Biochemist: The target is an excisionase from Burkholderiales: MNTTSSKRTLPTHYVTVSIAAAITGLTEKAIRRKIEDGKWVEGREYRRSPDSGIFIDLRAYEKWVERVAVSK

The starting design is an 88-residue minibinder: SPDSFDAKTGRFLLRRIRNIKDLIRNDDDPDLVDEIEDKFINLKDGVKKLEKNYGDSPAIRKLVKRLKKLLKPLKREVKKRAARAAAQ

Backbone model:
């Protein structure tokens, strides 16, 4: 498969909470709090795997940051 | 590609480096030293986790190498800032 601009990189954009924290600088607690408070929505910023693992969508996170920045 | 995983990851981590530099350079409050050190440790650990979990990717290996080169002088800046606060 040609690697340039592949739109099939969705699996690589889903990362565990630990990796999301590592990339964004948010703590795992802060990430869990956003889910708990409804600021991040299942099917939008995160998804649950069949074995209850939480996975963060980094593309959705980038869009979420942009929405907050605009409202300021 | 600006939408690739390595490109997005790089932008986030480079921004975190810049933010730590800004805290060091623009605020002389000695009470901020613990925050600066914590942010640096968290950043260093994040780069280590990225390498551990994605090190098979050539793009990620290249990014990690670049980040480690930036982390060396940043560590010295953090230590220098901490030493300045301790002398106050």
């Amino acid at each position: 498969m040609n690697t340039t601009s592949s739109k099939r990189t969705l699996p690589t954009h889903y990362v565990t909470v630990s990796i999301a924290a590592a990339i964004t600088g948010l703590t795992e607690k802060a990430i869990r709090r956003k889910i708990e408070d409804g600021k991040w929505v299942e099917g939008r910023e995160y998804r649950r795997s069949p074995d209850s693992g939480i996975f963060i969508d980094l593309r959705a996170y980038e869009k979420w940051v942009e929405r907050v920045a605009v409202s300021k | 590609s600006p939408d690739s995983f390595d490109a997005k990851t790089g932008r986030f981590l480079l921004r975190r480096i810049r933010n730590i530099k800004d805290l060091i350079r623009n605020d002389d409050d000695p009470d901020l030293v613990d925050e600066i050190e914590d942010k640096f440790i968290n950043l260093k650990d994040g780069v280590k986790k990225l390498e551990k979990n994605y090190g098979d990717s050539p793009a990620i290996r290249k990014l990690v190498k670049r980040l480690k080169k930036l982390l060396k002088p940043l560590k010295r800046e953090v230590k220098k800032r901490a030493a300045r606060a301790a002398a106050q």

How does it sit on the target?

Structural biologist: The structures and binding effects here are all inferred by computation, not observed. The binder's first helix sets F5, T9, F12 and L13 around target I23, with R16 hydrogen-bonding to the nearby target backbone and K8 forming a salt bridge with target E62. From the second helix, K49, N53 and Y54 cover the target's helical S18, I19 and A22.

Biochemist: What happens with K49I and Y54I together?

Structural biologist: Binder K49 hydrogen-bonds to target S18 and rests against A22, while Y54 lies on target I19. Predicted affinity is far lower, and the binder cannot be placed reliably. Losing the hydrogen bond or the aromatic packing could be responsible, but the pair doesn't separate them.

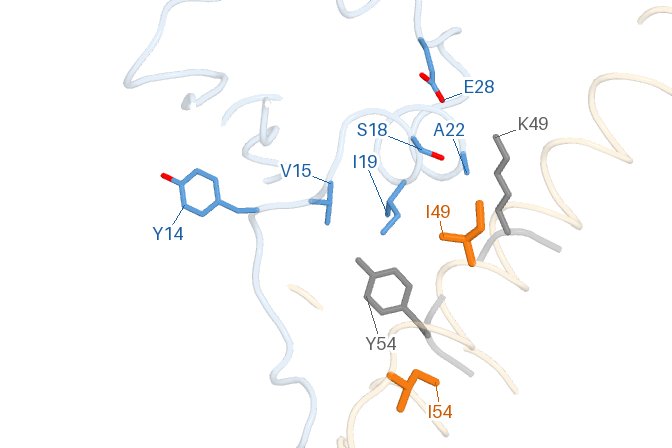
K49I and Y54I, with old side chains gray, new ones orange, and target residues including S18, I19 and A22 blue. Each close-up shows one of several predicted models, with close polar atoms joined by dashes; some don't hold up in repeat predictions, and the text doesn't count them.

Biochemist: And F5P with R11A?

Structural biologist: In the first helix, F5 touches target T12, V15 and I23, and R11 has no consistent partner. The predicted effect is strongly negative, with no dependable binding mode. Proline may disturb the start of the helix, though either mutation could contribute.

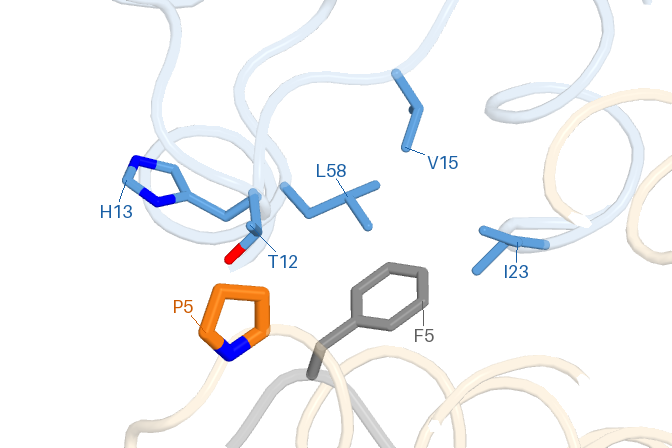
F5P beside target T12, V15 and I23.

Biochemist: What about R16I?

Structural biologist: Binder R16 hydrogen-bonds to the backbone of target A22 and I23 and leans on T24 and G25. By the model, this variant is much less likely to bind, and its placement is uncertain. Arginine probably satisfies exposed carbonyls at the end of the target helix, which isoleucine's side chain cannot do.

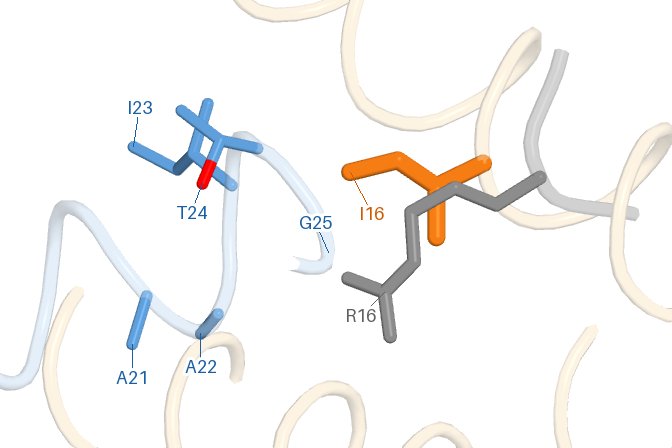
R16I beside target A22, I23, T24 and G25.

Biochemist: How does N42W fare?

Structural biologist: N42, in the binder's second helix, only grazes target A21 and G25. The mutation is computed to be highly unfavorable, and no convincing complex emerges. Tryptophan might fit this edge poorly, but such faint contacts don't explain so large a loss.

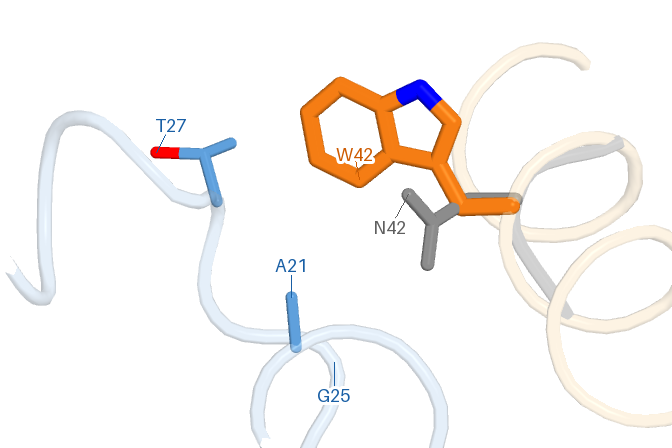
N42W laid onto the starting design's pose, near target A21, G25 and T27.

Biochemist: What do T9V and F12M do together?

Structural biologist: Both original residues touch target I23 from the first helix, and F12 also meets target Y61 and E62. Predicted affinity is higher, so this variant replaces the start as the baseline. Those contacts persist and M12 adds target L58, although binder F5 leaves I23. Valine sheds a hydroxyl and methionine is flexible, which may suit this largely nonpolar patch, but neither can be credited alone.

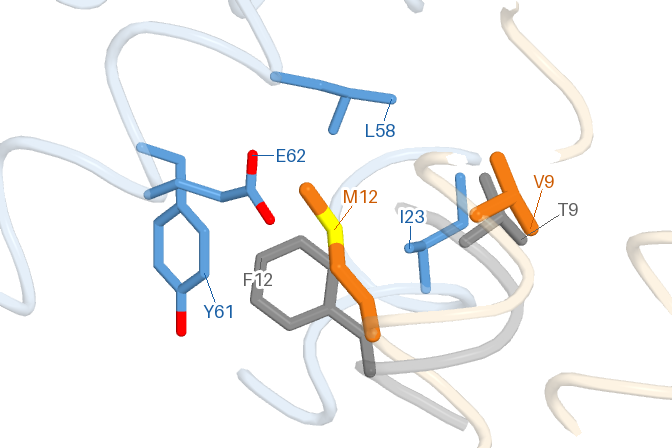
T9V and F12M with target I23, L58, Y61 and E62.

Biochemist: On that baseline, what does K8I do?

Structural biologist: Here K8, in the first helix, lies against target H13 and R59. The mutation is predicted to boost binding and is carried forward. I8 keeps both neighbors and reaches target L58, while binder D3 gains a salt bridge with R59. Added nonpolar packing and the removal of a positive charge beside R59 may both help.

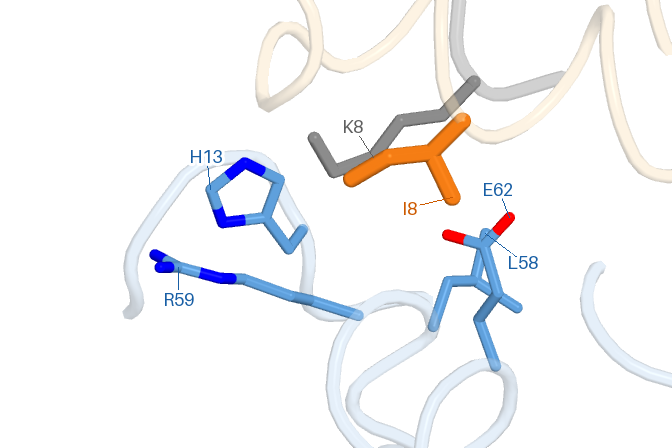
K8I with target H13, L58 and R59.

Biochemist: And R16I in this setting?

Structural biologist: Binder R16 still bonds to the backbone of target A22 and I23 and contacts T24. Predicted affinity is far lower than the baseline's. I16 merely skims the target from A22 to G25, which again points to the missing hydrogen bonds.

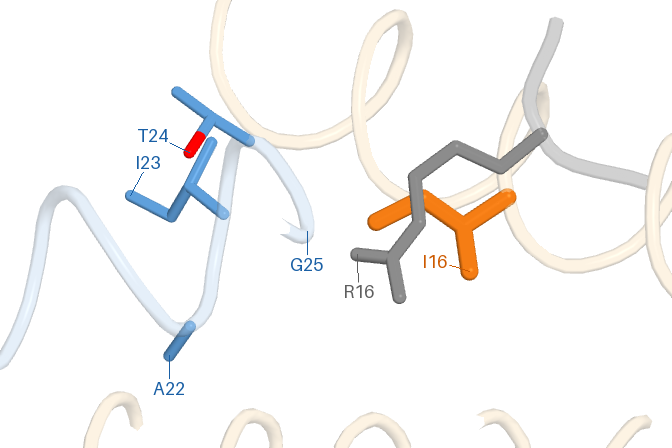
R16I near target A22 through G25.

Biochemist: What about N42S?

Structural biologist: Binder N42 now just brushes target G25. Predicted binding is about the same, so the baseline stays. Serine brushes G25 too, suggesting that neither small polar side chain contributes much.

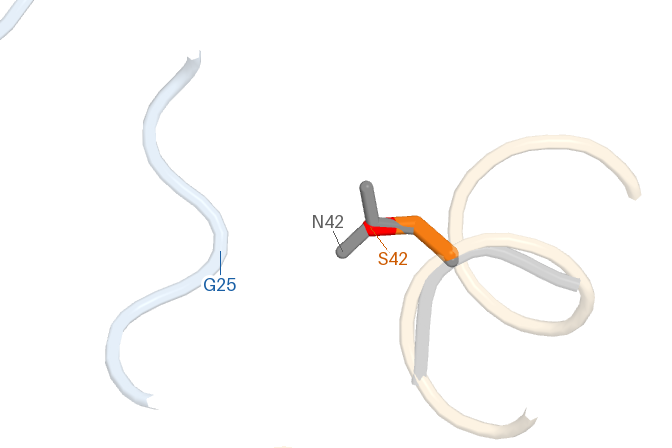
N42S near target G25.

Biochemist: How does R16L compare?

Structural biologist: It replaces the arginine that bonds to target A22 and I23 and rests on T24, and it is predicted to diminish binding. L16 lies against target T24 and G25, but binder L13 loses I23, and K49 loses I19 and A22. Nonpolar contact apparently cannot replace the backbone hydrogen bonds, which may also help seat both helices.

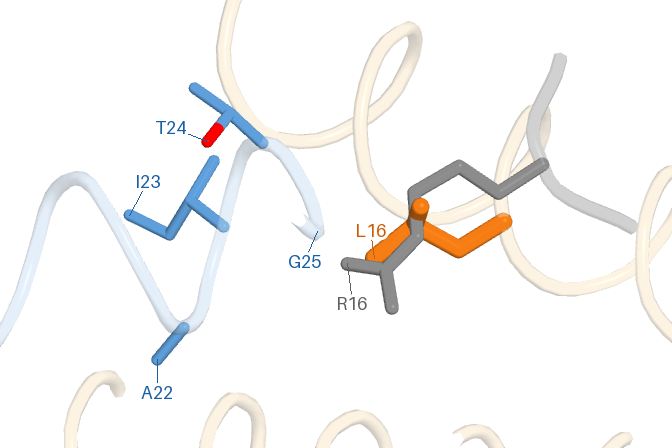
R16L beside target A22, I23, T24 and G25.

Biochemist: And D3N?

Structural biologist: D3, in the binder's opening loop, has a backbone hydrogen bond to target H13 and a salt bridge with R59. The predicted effect is neutral, and D3 stays. N3 lacks the H13 bond but touches R59 and hydrogen-bonds to it, so a neutral polar partner may suffice.

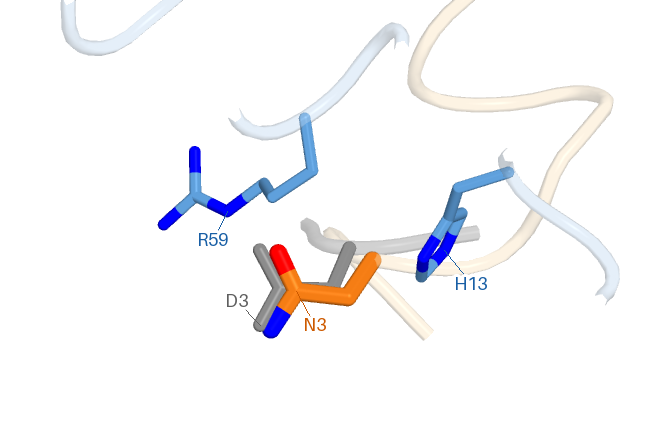
D3N with target H13 and R59.

Biochemist: What happens when F5L comes with R16T?

Structural biologist: In the baseline, F5 contacts target V15, and R16 holds the backbone of target A22 and I23. The pair is computed to be very unfavorable. L5 meets target T12, and T16 hardly reaches A22 and I23. Binder Y54 picks up V15 while K49 loses A22. Threonine is probably too short to make arginine's bonds, though this variant alone cannot assign blame.

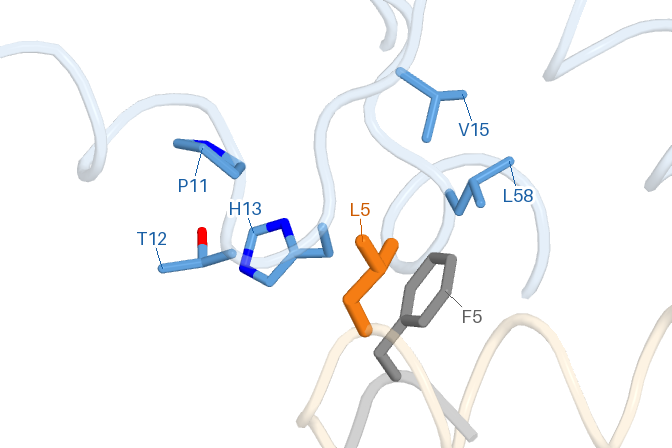
F5L, from the variant that also carries R16T, near target T12 and V15.

Biochemist: And F5L alone?

Structural biologist: Replacing the ring that sits on target V15 leaves predicted affinity essentially unchanged, and the baseline keeps F5. L5 makes only glancing contact with target T12, H13, V15 and L58, while binder L50 gains I23. The ring seems dispensable, which implicates R16T in the previous loss.

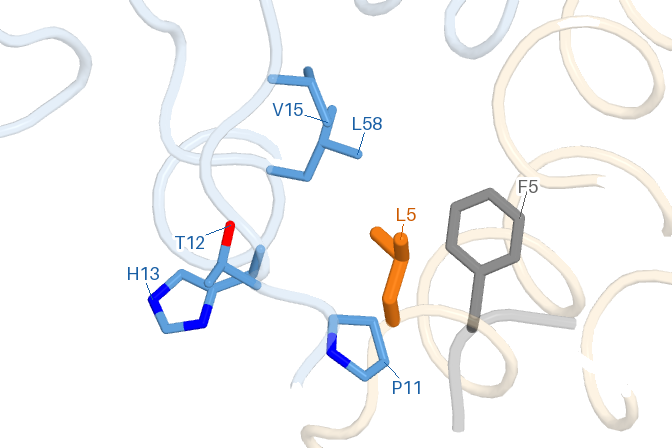
F5L with target T12, H13, V15 and L58.

Biochemist: What does N42G do?

Structural biologist: It removes a side chain that only skims target G25. By the model, the variant is about as likely to bind, and it isn't kept. G42 has no lasting target contact, and binder K49 slips off target I19, apparently at little cost.

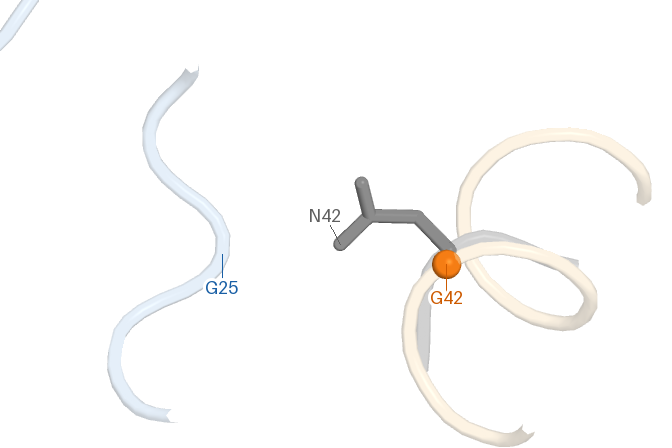
N42G near target G25.

Biochemist: How about M12L?

Structural biologist: Binder M12 sits among target I23, L58, Y61 and E62. The predicted effect is positive, and L12 joins the baseline. Leucine touches the same residues, so the contacts don't explain the gain. Its branched, less flexible side chain may fit better between the target helices.

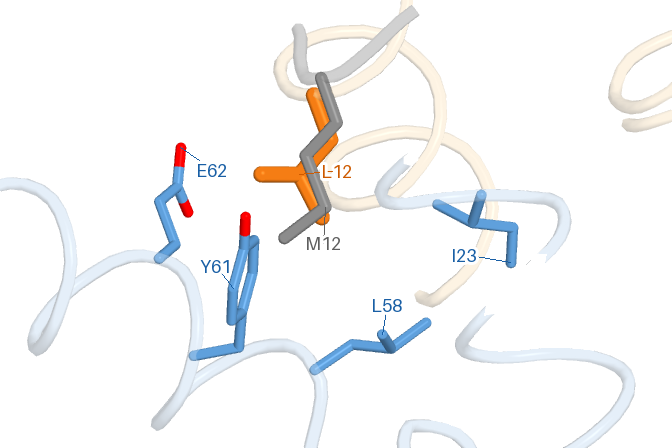
M12L with target I23, L58, Y61 and E62.

Biochemist: And N42Y?

Structural biologist: Binder N42 still has just its faint contact with target G25. The mutation is computed to be neutral and isn't adopted. Y42 lies against target G25 and L26 and hydrogen-bonds to the L26 backbone, and binder R16 gains G25. Extra contacts at this edge seem to add little. Tyrosine's fit, albeit on a different baseline, also argues against blaming bulk alone for the tryptophan result.

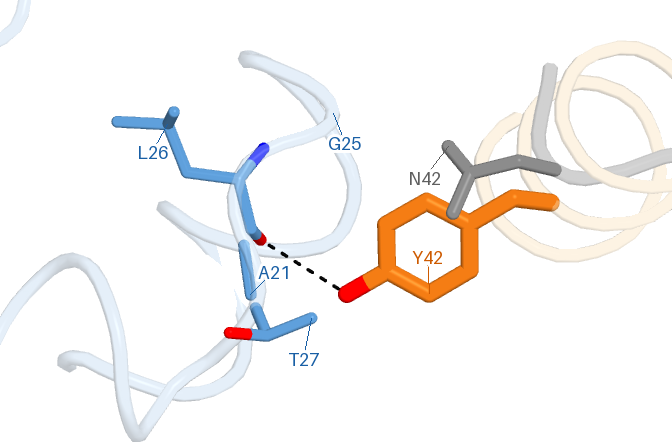
N42Y near target G25 and L26.

Biochemist: What about I8V?

Structural biologist: Binder I8 contacts target H13, L58 and R59. Predicted affinity holds level, so I8 remains. Valine reaches the same residues, suggesting that a smaller branched side chain covers this patch adequately.

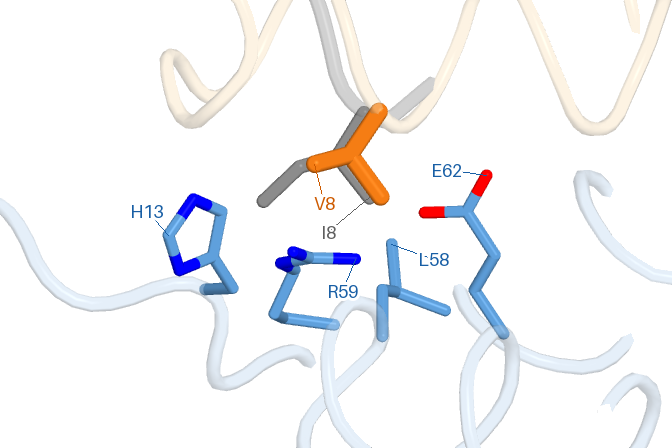
I8V with target H13, L58 and R59.

Biochemist: And N42K?

Structural biologist: Swapping the asparagine that grazes target G25 makes no appreciable difference to predicted binding, and the baseline stands. K42 only just reaches target T27, so its charge probably stays in solvent.

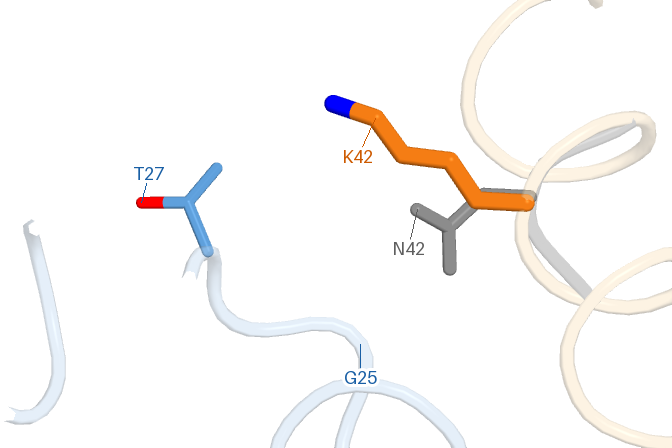
N42K near target G25 and T27.

Biochemist: Which design ranks highest overall?

Structural biologist: The one carrying K8I, T9V and F12L, the last by way of methionine. Its predicted affinity is far higher than the starting design's, and its interface is modelled with confidence: SPDSFDAIVGRLLLRRIRNIKDLIRNDDDPDLVDEIEDKFINLKDGVKKLEKNYGDSPAIRKLVKRLKKLLKPLKREVKKRAARAAAQ

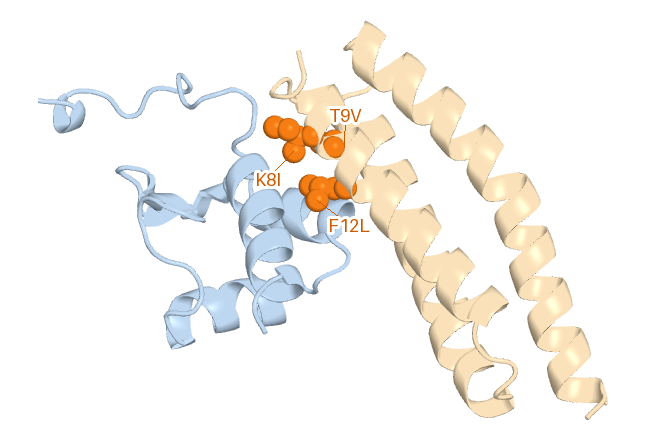
The final complex, with the target pale blue, the binder pale orange, and the side chains changed by K8I, T9V and F12L as orange spheres.

Biochemist: So what does this target want from a binder?

Structural biologist: The predictions favor an aliphatic face on the first helix, covering target I23, L58 and Y61. That means isoleucine or valine at binder position 8 and leucine at 12, alongside L13 and V9, whose separate contributions are unknown. They also favor arginine at 16 to hydrogen-bond to the backbone of target A22 and I23. Every variant replacing it fares worse.

On the second helix, they favor keeping K49 and Y54, judged only as a pair, over target S18, I19 and A22. Elsewhere there is latitude: binder position 3 accepts aspartate or asparagine, 5 accepts phenylalanine or leucine, and 42 accepts quite varied side chains. The changes to avoid, by the model, are shorter or nonpolar residues at 16, tryptophan at 42, and the combinations of F5P with R11A and K49I with Y54I.